# Substitutions in a nanobody against a YlxR domain-containing protein

The target is a YlxR domain-containing protein from Cyanophyceae: MKPNHRRCVSCRKVGPKEAFWRLVRLYPSHQVQLDRGMGRSVYLCPEAECLKVAQKKNRLGRSLKASVSNEIYQTLWQRLATSSPASQYQPNGQEIPNPNRVNSQPPI

The starting nanobody, numbered sequentially rather than by an antibody scheme: EVQLVESGGGLVQPGRSLTLSCAASGFTDDDDYMGWYRQAPGKQRELVAAIFDVYELYADSVKGRFTISRDNAKNSIYLQMNSLRPEDTALYYCAAVSDNAKGLYWGQGTQVTVSS

Backbone model:
């Protein structure tokens, strides 16, 4: 794997680490938090399907060997609501359809 | 494609209750993520409550007052809103995950206004 590249725990897509959300089990407390901190880490695409799979299969908790709090899942589902441009534009290379469109595009 | 239709919004006095409904069509999987988000003027859209498989998620500001529920036979979710406060005034959106989705599908919203 290239330097500064990571893999999504859900879909296994590889990309630059900046393309993913990061969860970290902090050393030494073993508390899990988003984004920053020193410790064991897991990466996830900022996409609804990847979050859905990760939560349903507990992939984040299994990878971190720690419990992932309900508050973290709330935050990630909140991020999808604020980071998605679905209400305005179809960005290049993204397939997030606007639900107000007459014909939607797969995926979504 | 997923289509989401919200209903049940309105004007109510503080302390009263409302029930919001969201019917989904074109939904392919039972138990997929569906939820309620709200946006007040000048604020970002925020998660209110969501249901996904066996999980229920609630914003801290609504815990104990709001309850989400799901009827898979009707492809619908509901939000029971009790003890409403002026701060709950917002446009309430239904949201759902679809296959291969990078983001959420959204309804057009239903207005809830809590006014003394």

All structures and binding changes here are computed predictions, with no measurement to confirm them.

1. The first trial combines D32N, E56L and A101S. In the binder, Asp32 forms a salt bridge with target Lys52, Glu56 grazes target Asn70, and Ala101 shares backbone hydrogen bonds with target Ala48 and Glu49. The variant ranks higher and becomes the parent sequence. Binder Asp29 takes over the salt bridge, Asn32 and Leu56 make only faint contact, and Ser101 keeps the bond to target Glu49. Shedding negative charge near the target's glutamates may help, but no substitution can be credited individually.

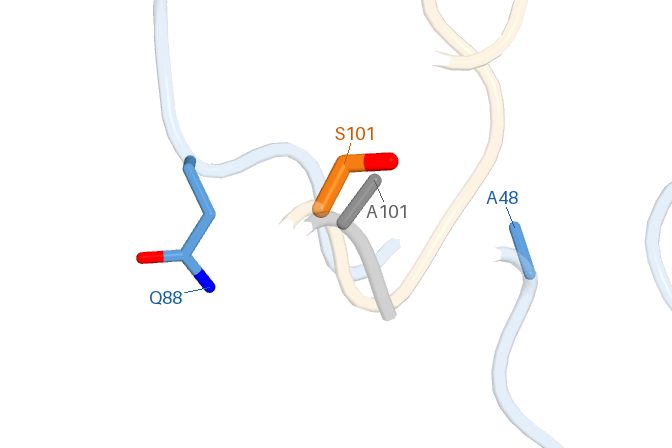
A101S near target Ala48 and Gln88, with the old binder laid onto the new pose; in close-ups the old side chain is gray, the new one orange and target residues blue. Only one of the repeated predictions is pictured each time, with dashes for its possible hydrogen bonds; some don't hold up in repeat predictions, and the text doesn't count them.

2. L104V shortens a CDR3 leucine that rests against target Trp77 and Leu80. The predicted effect is strongly negative. The binder can no longer be placed reliably. Valine is also hydrophobic, but it branches closer to the backbone and probably cannot reach as far into this helical surface.

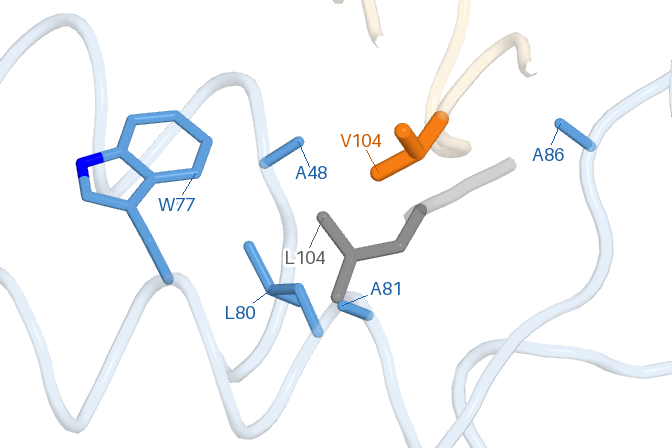
L104V with target Ala48, Trp77, Leu80 and Ala81.

3. S98N and K102I accompany L104V. Binder Ser98 brushes target Glu49, Lys102 lies against target Glu47 and bonds to the Ala48 backbone, and Leu104 meets target Trp77 and Leu80. This combination ranks far lower than the parent sequence. No dependable complex emerges. L104V alone does the same, so little can be learned about its companions.

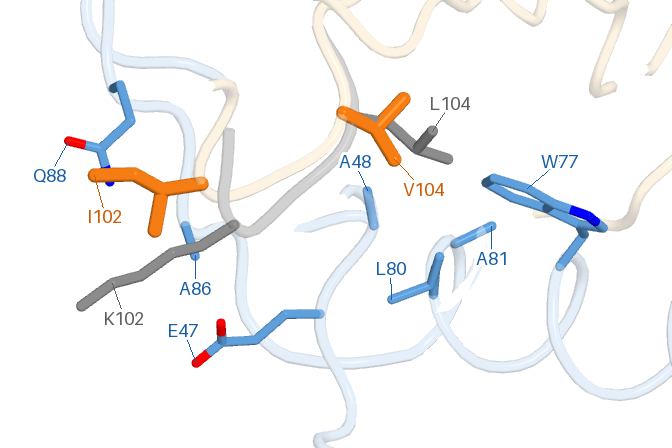
L104V and K102I laid onto the parent pose, near target Glu47, Ala48, Trp77 and Leu80.

4. G103P replaces a CDR3 glycine in marginal contact with target Ala48. The variant is predicted to bind much more weakly. Its position on the target is uncertain. Proline restricts the backbone and removes an amide hydrogen, so the loop may lose a shape that glycine allows.

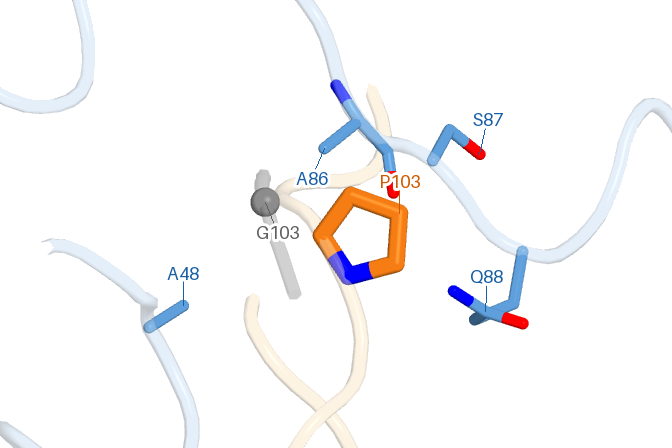
G103P laid onto the parent pose, near target Ala48, Ala86, Ser87 and Gln88.

5. Y33H, V97G and S101T come together. Binder Tyr33 and Val97 both contact target Trp77, Val97 also meets target Ala48, and Ser101 bonds to the backbone of target Glu49. The design ranks lower. It docks differently, with His33 against target Met38, Thr101 hydrogen-bonded to target Arg40 and Ser41, and Gly97 lacking a stable partner. Reduced hydrophobic cover for Trp77 plausibly explains the move.

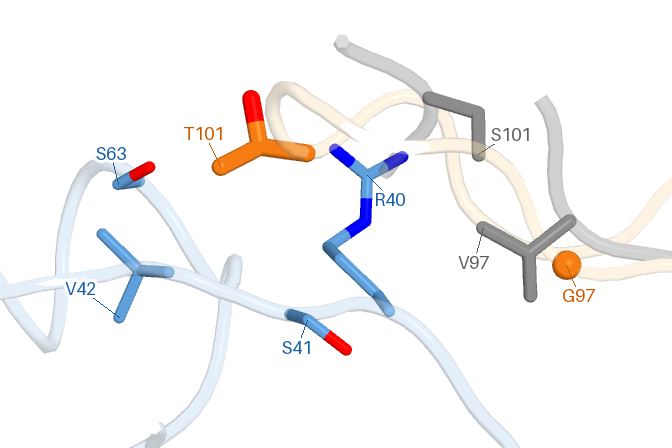
S101T and V97G near target Arg40, Ser41 and Val42, with the old binder laid onto the new pose.

6. This trial makes F52W, S101F and K102R. Phe52 in CDR2 lies along target Lys52, Gln55 and Lys56, while binder Ser101 and Lys102 hold the target's Glu47 to Glu49 segment. Predicted binding is far weaker. The model settles on no reliable arrangement. Added bulk could crowd either patch, but the three effects cannot be separated.

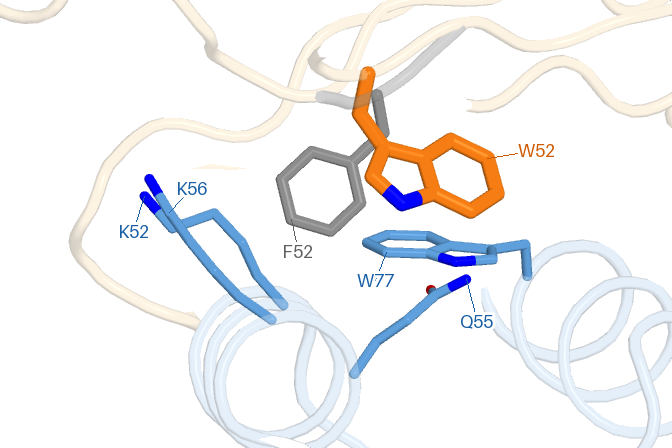
F52W laid onto the parent pose, with target Lys52, Gln55, Lys56 and Trp77.

7. N32D, S98D and G103A alter residues that lightly touch target Lys52, Glu49 and Ala48, respectively. The predicted effect is negative. In a shifted pose, Asp32 regains its salt bridge to target Lys52 as binder Asp29 loses its own, while Asp98 and Ala103 make only glancing contacts. The bridge is thus merely exchanged, and the cost may come from added charge or a less flexible loop.

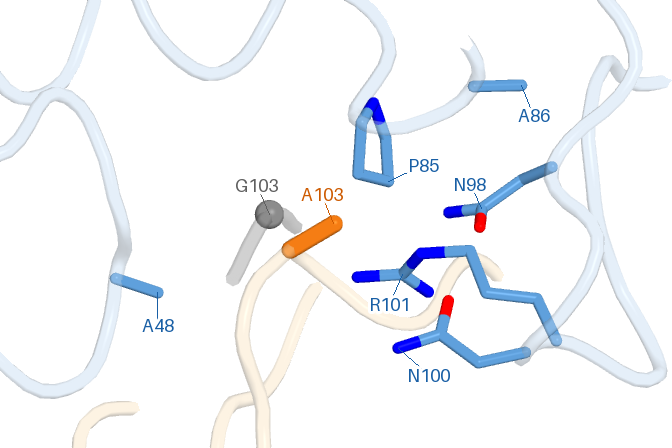
G103A with target residues including Ala48, Ala86 and Arg101.

8. G103I puts a branched side chain on the glycine that skims target Ala48. It ranks far lower. As with proline, no trustworthy pose is found, suggesting that this position needs glycine's small size or backbone freedom despite its minimal contact.

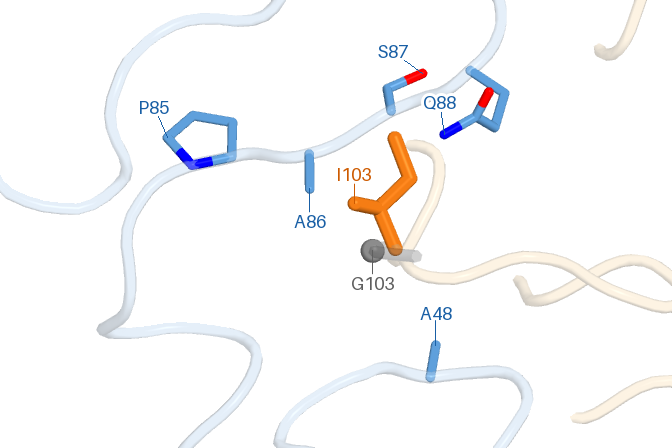
G103I laid onto the parent pose, near target Ala48 and Pro85 to Gln88.

9. F52T exchanges the ring lying on target Lys52, Gln55 and Lys56 for a small polar group. Much weaker binding is predicted. Thr52 has no lasting contact, the pose shifts, and binder Asp99 loses a salt bridge to target Lys52. Lysine and glutamine have nonpolar stems beneath their polar tips, and threonine is probably too short to cover them.

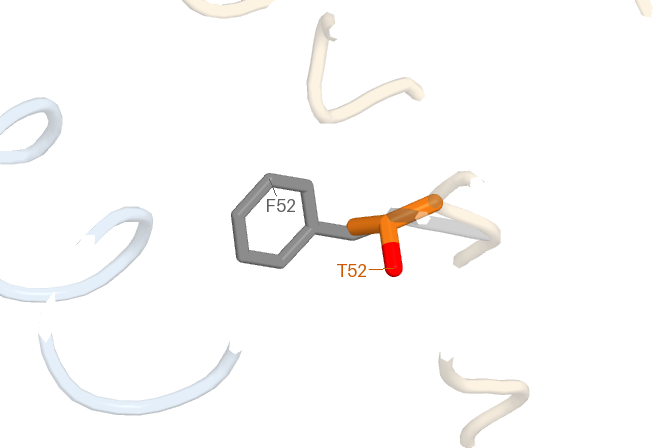
F52T with the old binder laid onto the new pose and no target residue close enough to draw.

10. N100G removes a CDR3 side chain that only just reaches target Glu49. The variant ranks higher and is carried forward as the parent sequence. The Gly100 backbone now hydrogen-bonds to Glu49, although the pose shifts and binder Leu57 leaves target Trp77. Glycine may let the loop turn its backbone toward the target.

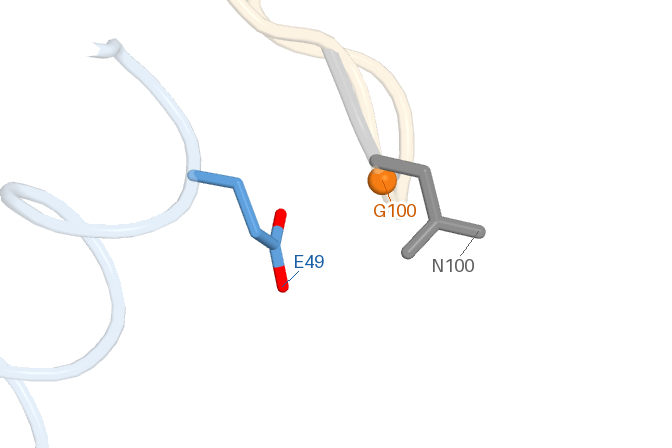
N100G beside target Glu49.

11. D29G removes a CDR1 aspartate that, in this parent sequence, only grazes target Lys52. The ranking is essentially unchanged, and the substitution is not kept. Gly29 makes no persistent contact, so the aspartate apparently contributes little here.

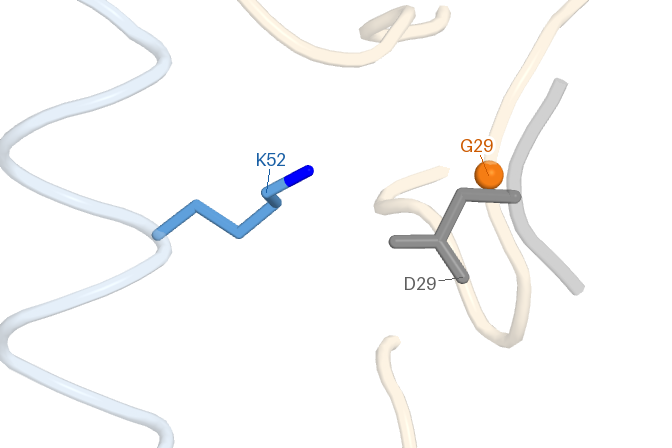
D29G beside target Lys52.

12. F52L swaps the aromatic ring against target Lys52, Gln55 and Lys56 for an aliphatic side chain. This design is predicted to bind more tightly and becomes the parent sequence. Leu52 keeps the same partners, and a shift in pose brings binder Leu57 against target Tyr73. Leucine seems to preserve the nonpolar reach that threonine lacks while letting CDR2 settle more favorably.

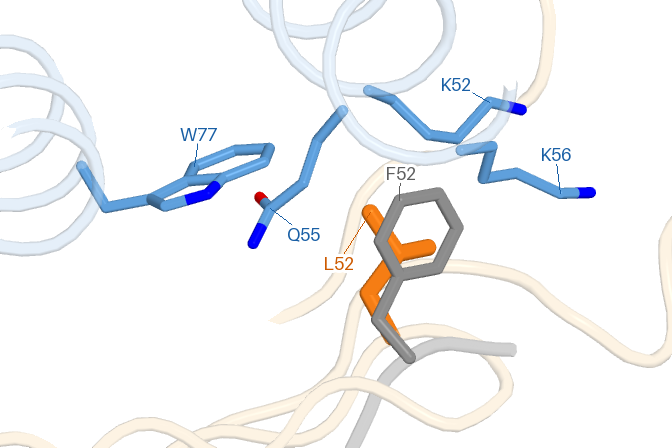
F52L with target Lys52, Gln55, Lys56 and Trp77.

13. Y33I, S98H and K102I change the binder's contact with target Trp77, its light touch on Glu49, and its hold on Glu47 and Ala48, respectively. The result ranks lower. The binder moves: Ile33 meets target Met38, the His98 backbone bonds to target Arg6, and Ile102 brushes target Arg40. Binder Asp29 and Leu52 both lose target Lys52. As in trial 5, altering Tyr33 and CDR3 together appears to undermine the original placement.

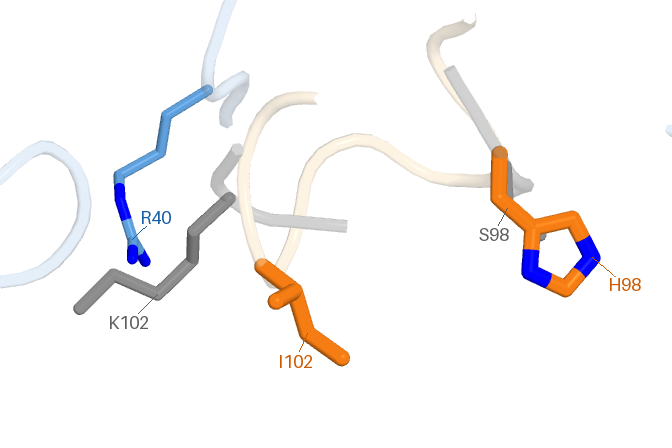
K102I and S98H near target Arg40, with the old binder laid onto the new pose.

14. D99S neutralizes a CDR3 aspartate that forms a salt bridge with target Lys52 but also sits near the like-charged target Glu49. The predicted effect is neutral, and Asp99 stays. Ser99 makes only slight contact with Glu49. Losing an attraction and a repulsion together may roughly cancel out.

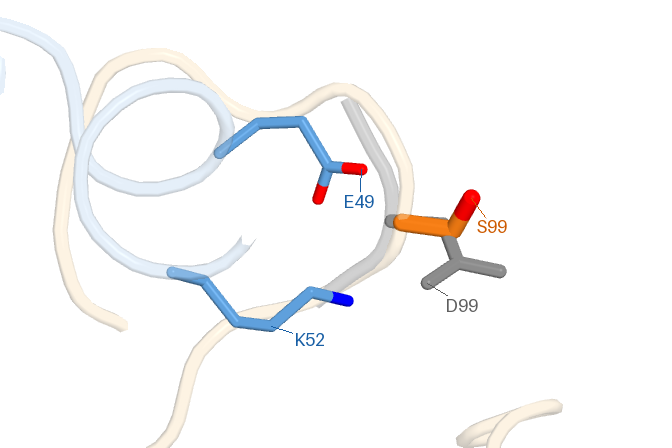
D99S with target Glu49 and Lys52.

15. D30R reverses the charge of a CDR1 residue with no consistent target partner. It ranks about level with the parent sequence and is not adopted. Arg30 finds no partner either. The pose shifts and some contacts disappear, including the salt bridge from binder Asp99 to target Lys52, so the contacts do not readily explain the unchanged ranking.

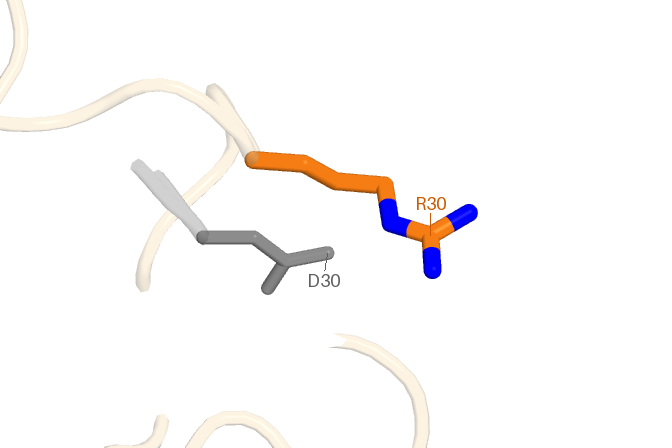
D30R, with no target residue close enough to draw.

16. Y33F removes the hydroxyl from the CDR1 ring that leans on target Trp77. Predicted binding is about the same, and Tyr33 is retained. Phe33 keeps the contact, which suggests that the ring does the work and the hydroxyl is dispensable.

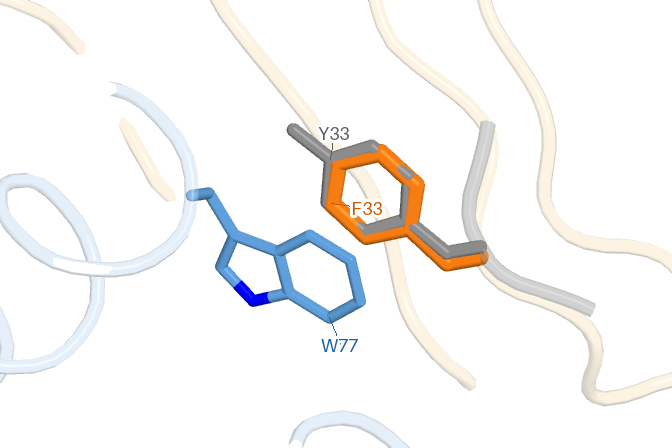
Y33F beside target Trp77.

17. L52I substitutes an isomer for the leucine contacting target Lys52, Gln55 and Lys56. The variant is predicted to bind more weakly. Ile52 meets the same residues, while elsewhere binder Trp106 loses target Ile96. The local partners do not explain the difference, though branching next to the backbone, as in threonine, may fit this surface less well.

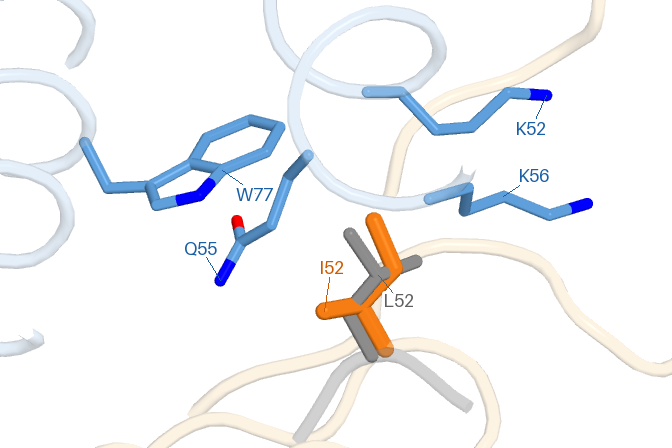
L52I with target Lys52, Gln55, Lys56 and Trp77.

18. L57T, G103S and L104F are combined. Binder Leu57 contacts target Asn70, Tyr73 and Gln74, and Gly103 skims target Ala48, Ser87 and Tyr89. Leu104 nestles against target Trp77, Leu80 and Ala81 and shares backbone hydrogen bonds with Ser87 and Tyr89. The design ranks far lower. In the shifted pose, Thr57 keeps only Gln74 and Ser103 only grazes Ala48. Phe104 retains the hydrophobic partners but loses the backbone bonds, and binder Trp106 loses its hydrogen bond to target Gln88. Disrupted pairing with the target strand is a plausible cause, though no single substitution is isolated.

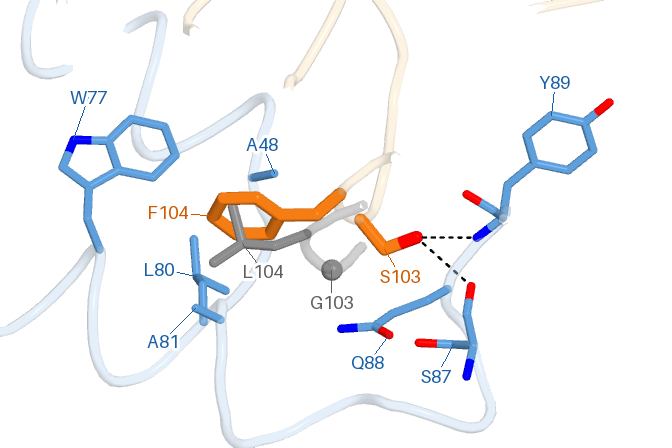
L104F and G103S with target Ala48, Trp77, Leu80, Ala81 and Ser87 to Tyr89.

19. Y55S removes a CDR2 ring that rests on target Gln55. The ranking hardly moves, and the parent sequence stands. Ser55 retains only a faint contact with Gln55, so this packing probably adds little.

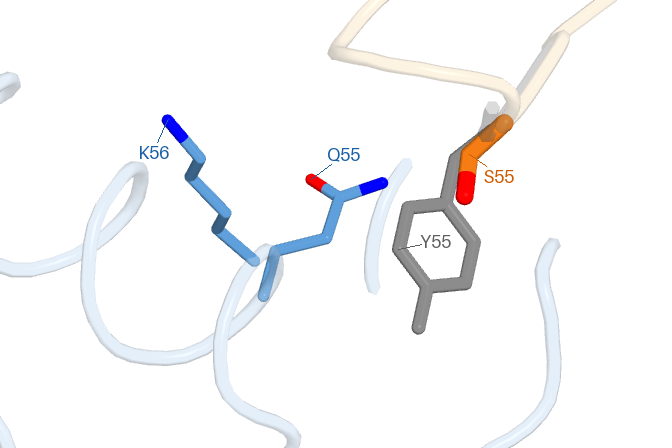
Y55S with target Gln55 and Lys56.

The best design overall comes from trial 12, carries D32N, F52L, E56L, N100G and A101S, and ranks far higher than the start, with a confidently predicted interface: EVQLVESGGGLVQPGRSLTLSCAASGFTDDDNYMGWYRQAPGKQRELVAAILDVYLLYADSVKGRFTISRDNAKNSIYLQMNSLRPEDTALYYCAAVSDGSKGLYWGQGTQVTVSS

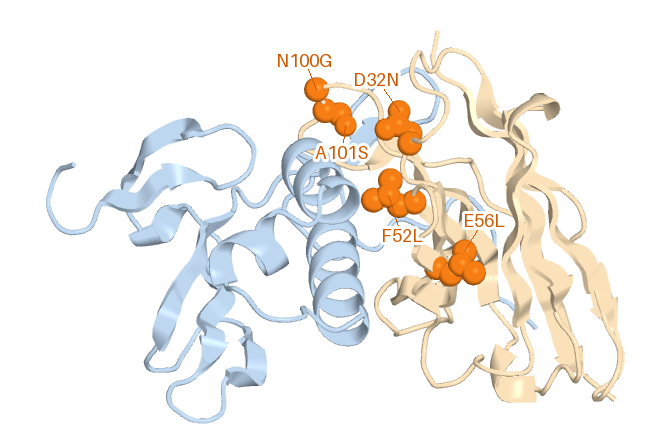
The whole final complex, with the target pale blue, the binder pale orange and side chains that differ from the start as orange spheres.

The predictions favor a binder that covers the target helix around Trp77, Leu80 and Ala81 with hydrophobic groups: leucine at binder position 104 and a tyrosine or phenylalanine ring at 33, accompanied in the model by Tyr37, Val97 and Trp106. Against target Lys52, Gln55 and Lys56, leucine is the best residue tried at binder position 52. In CDR3, the predictions favor glycine at 100 and 103, probably because these let the backbone hydrogen-bond to the target at Ala48 and Glu49 and at Ser87 and Tyr89. Binder positions 29, 30, 55 and 99 each tolerate the single substitution tried.

The predictions disfavor valine at 104, proline or isoleucine at 103, and threonine or, less severely, isoleucine at 52. Combinations that remove the ring at 33 or enlarge residue 52 or 104 also rank lower, although accompanying substitutions may share the responsibility.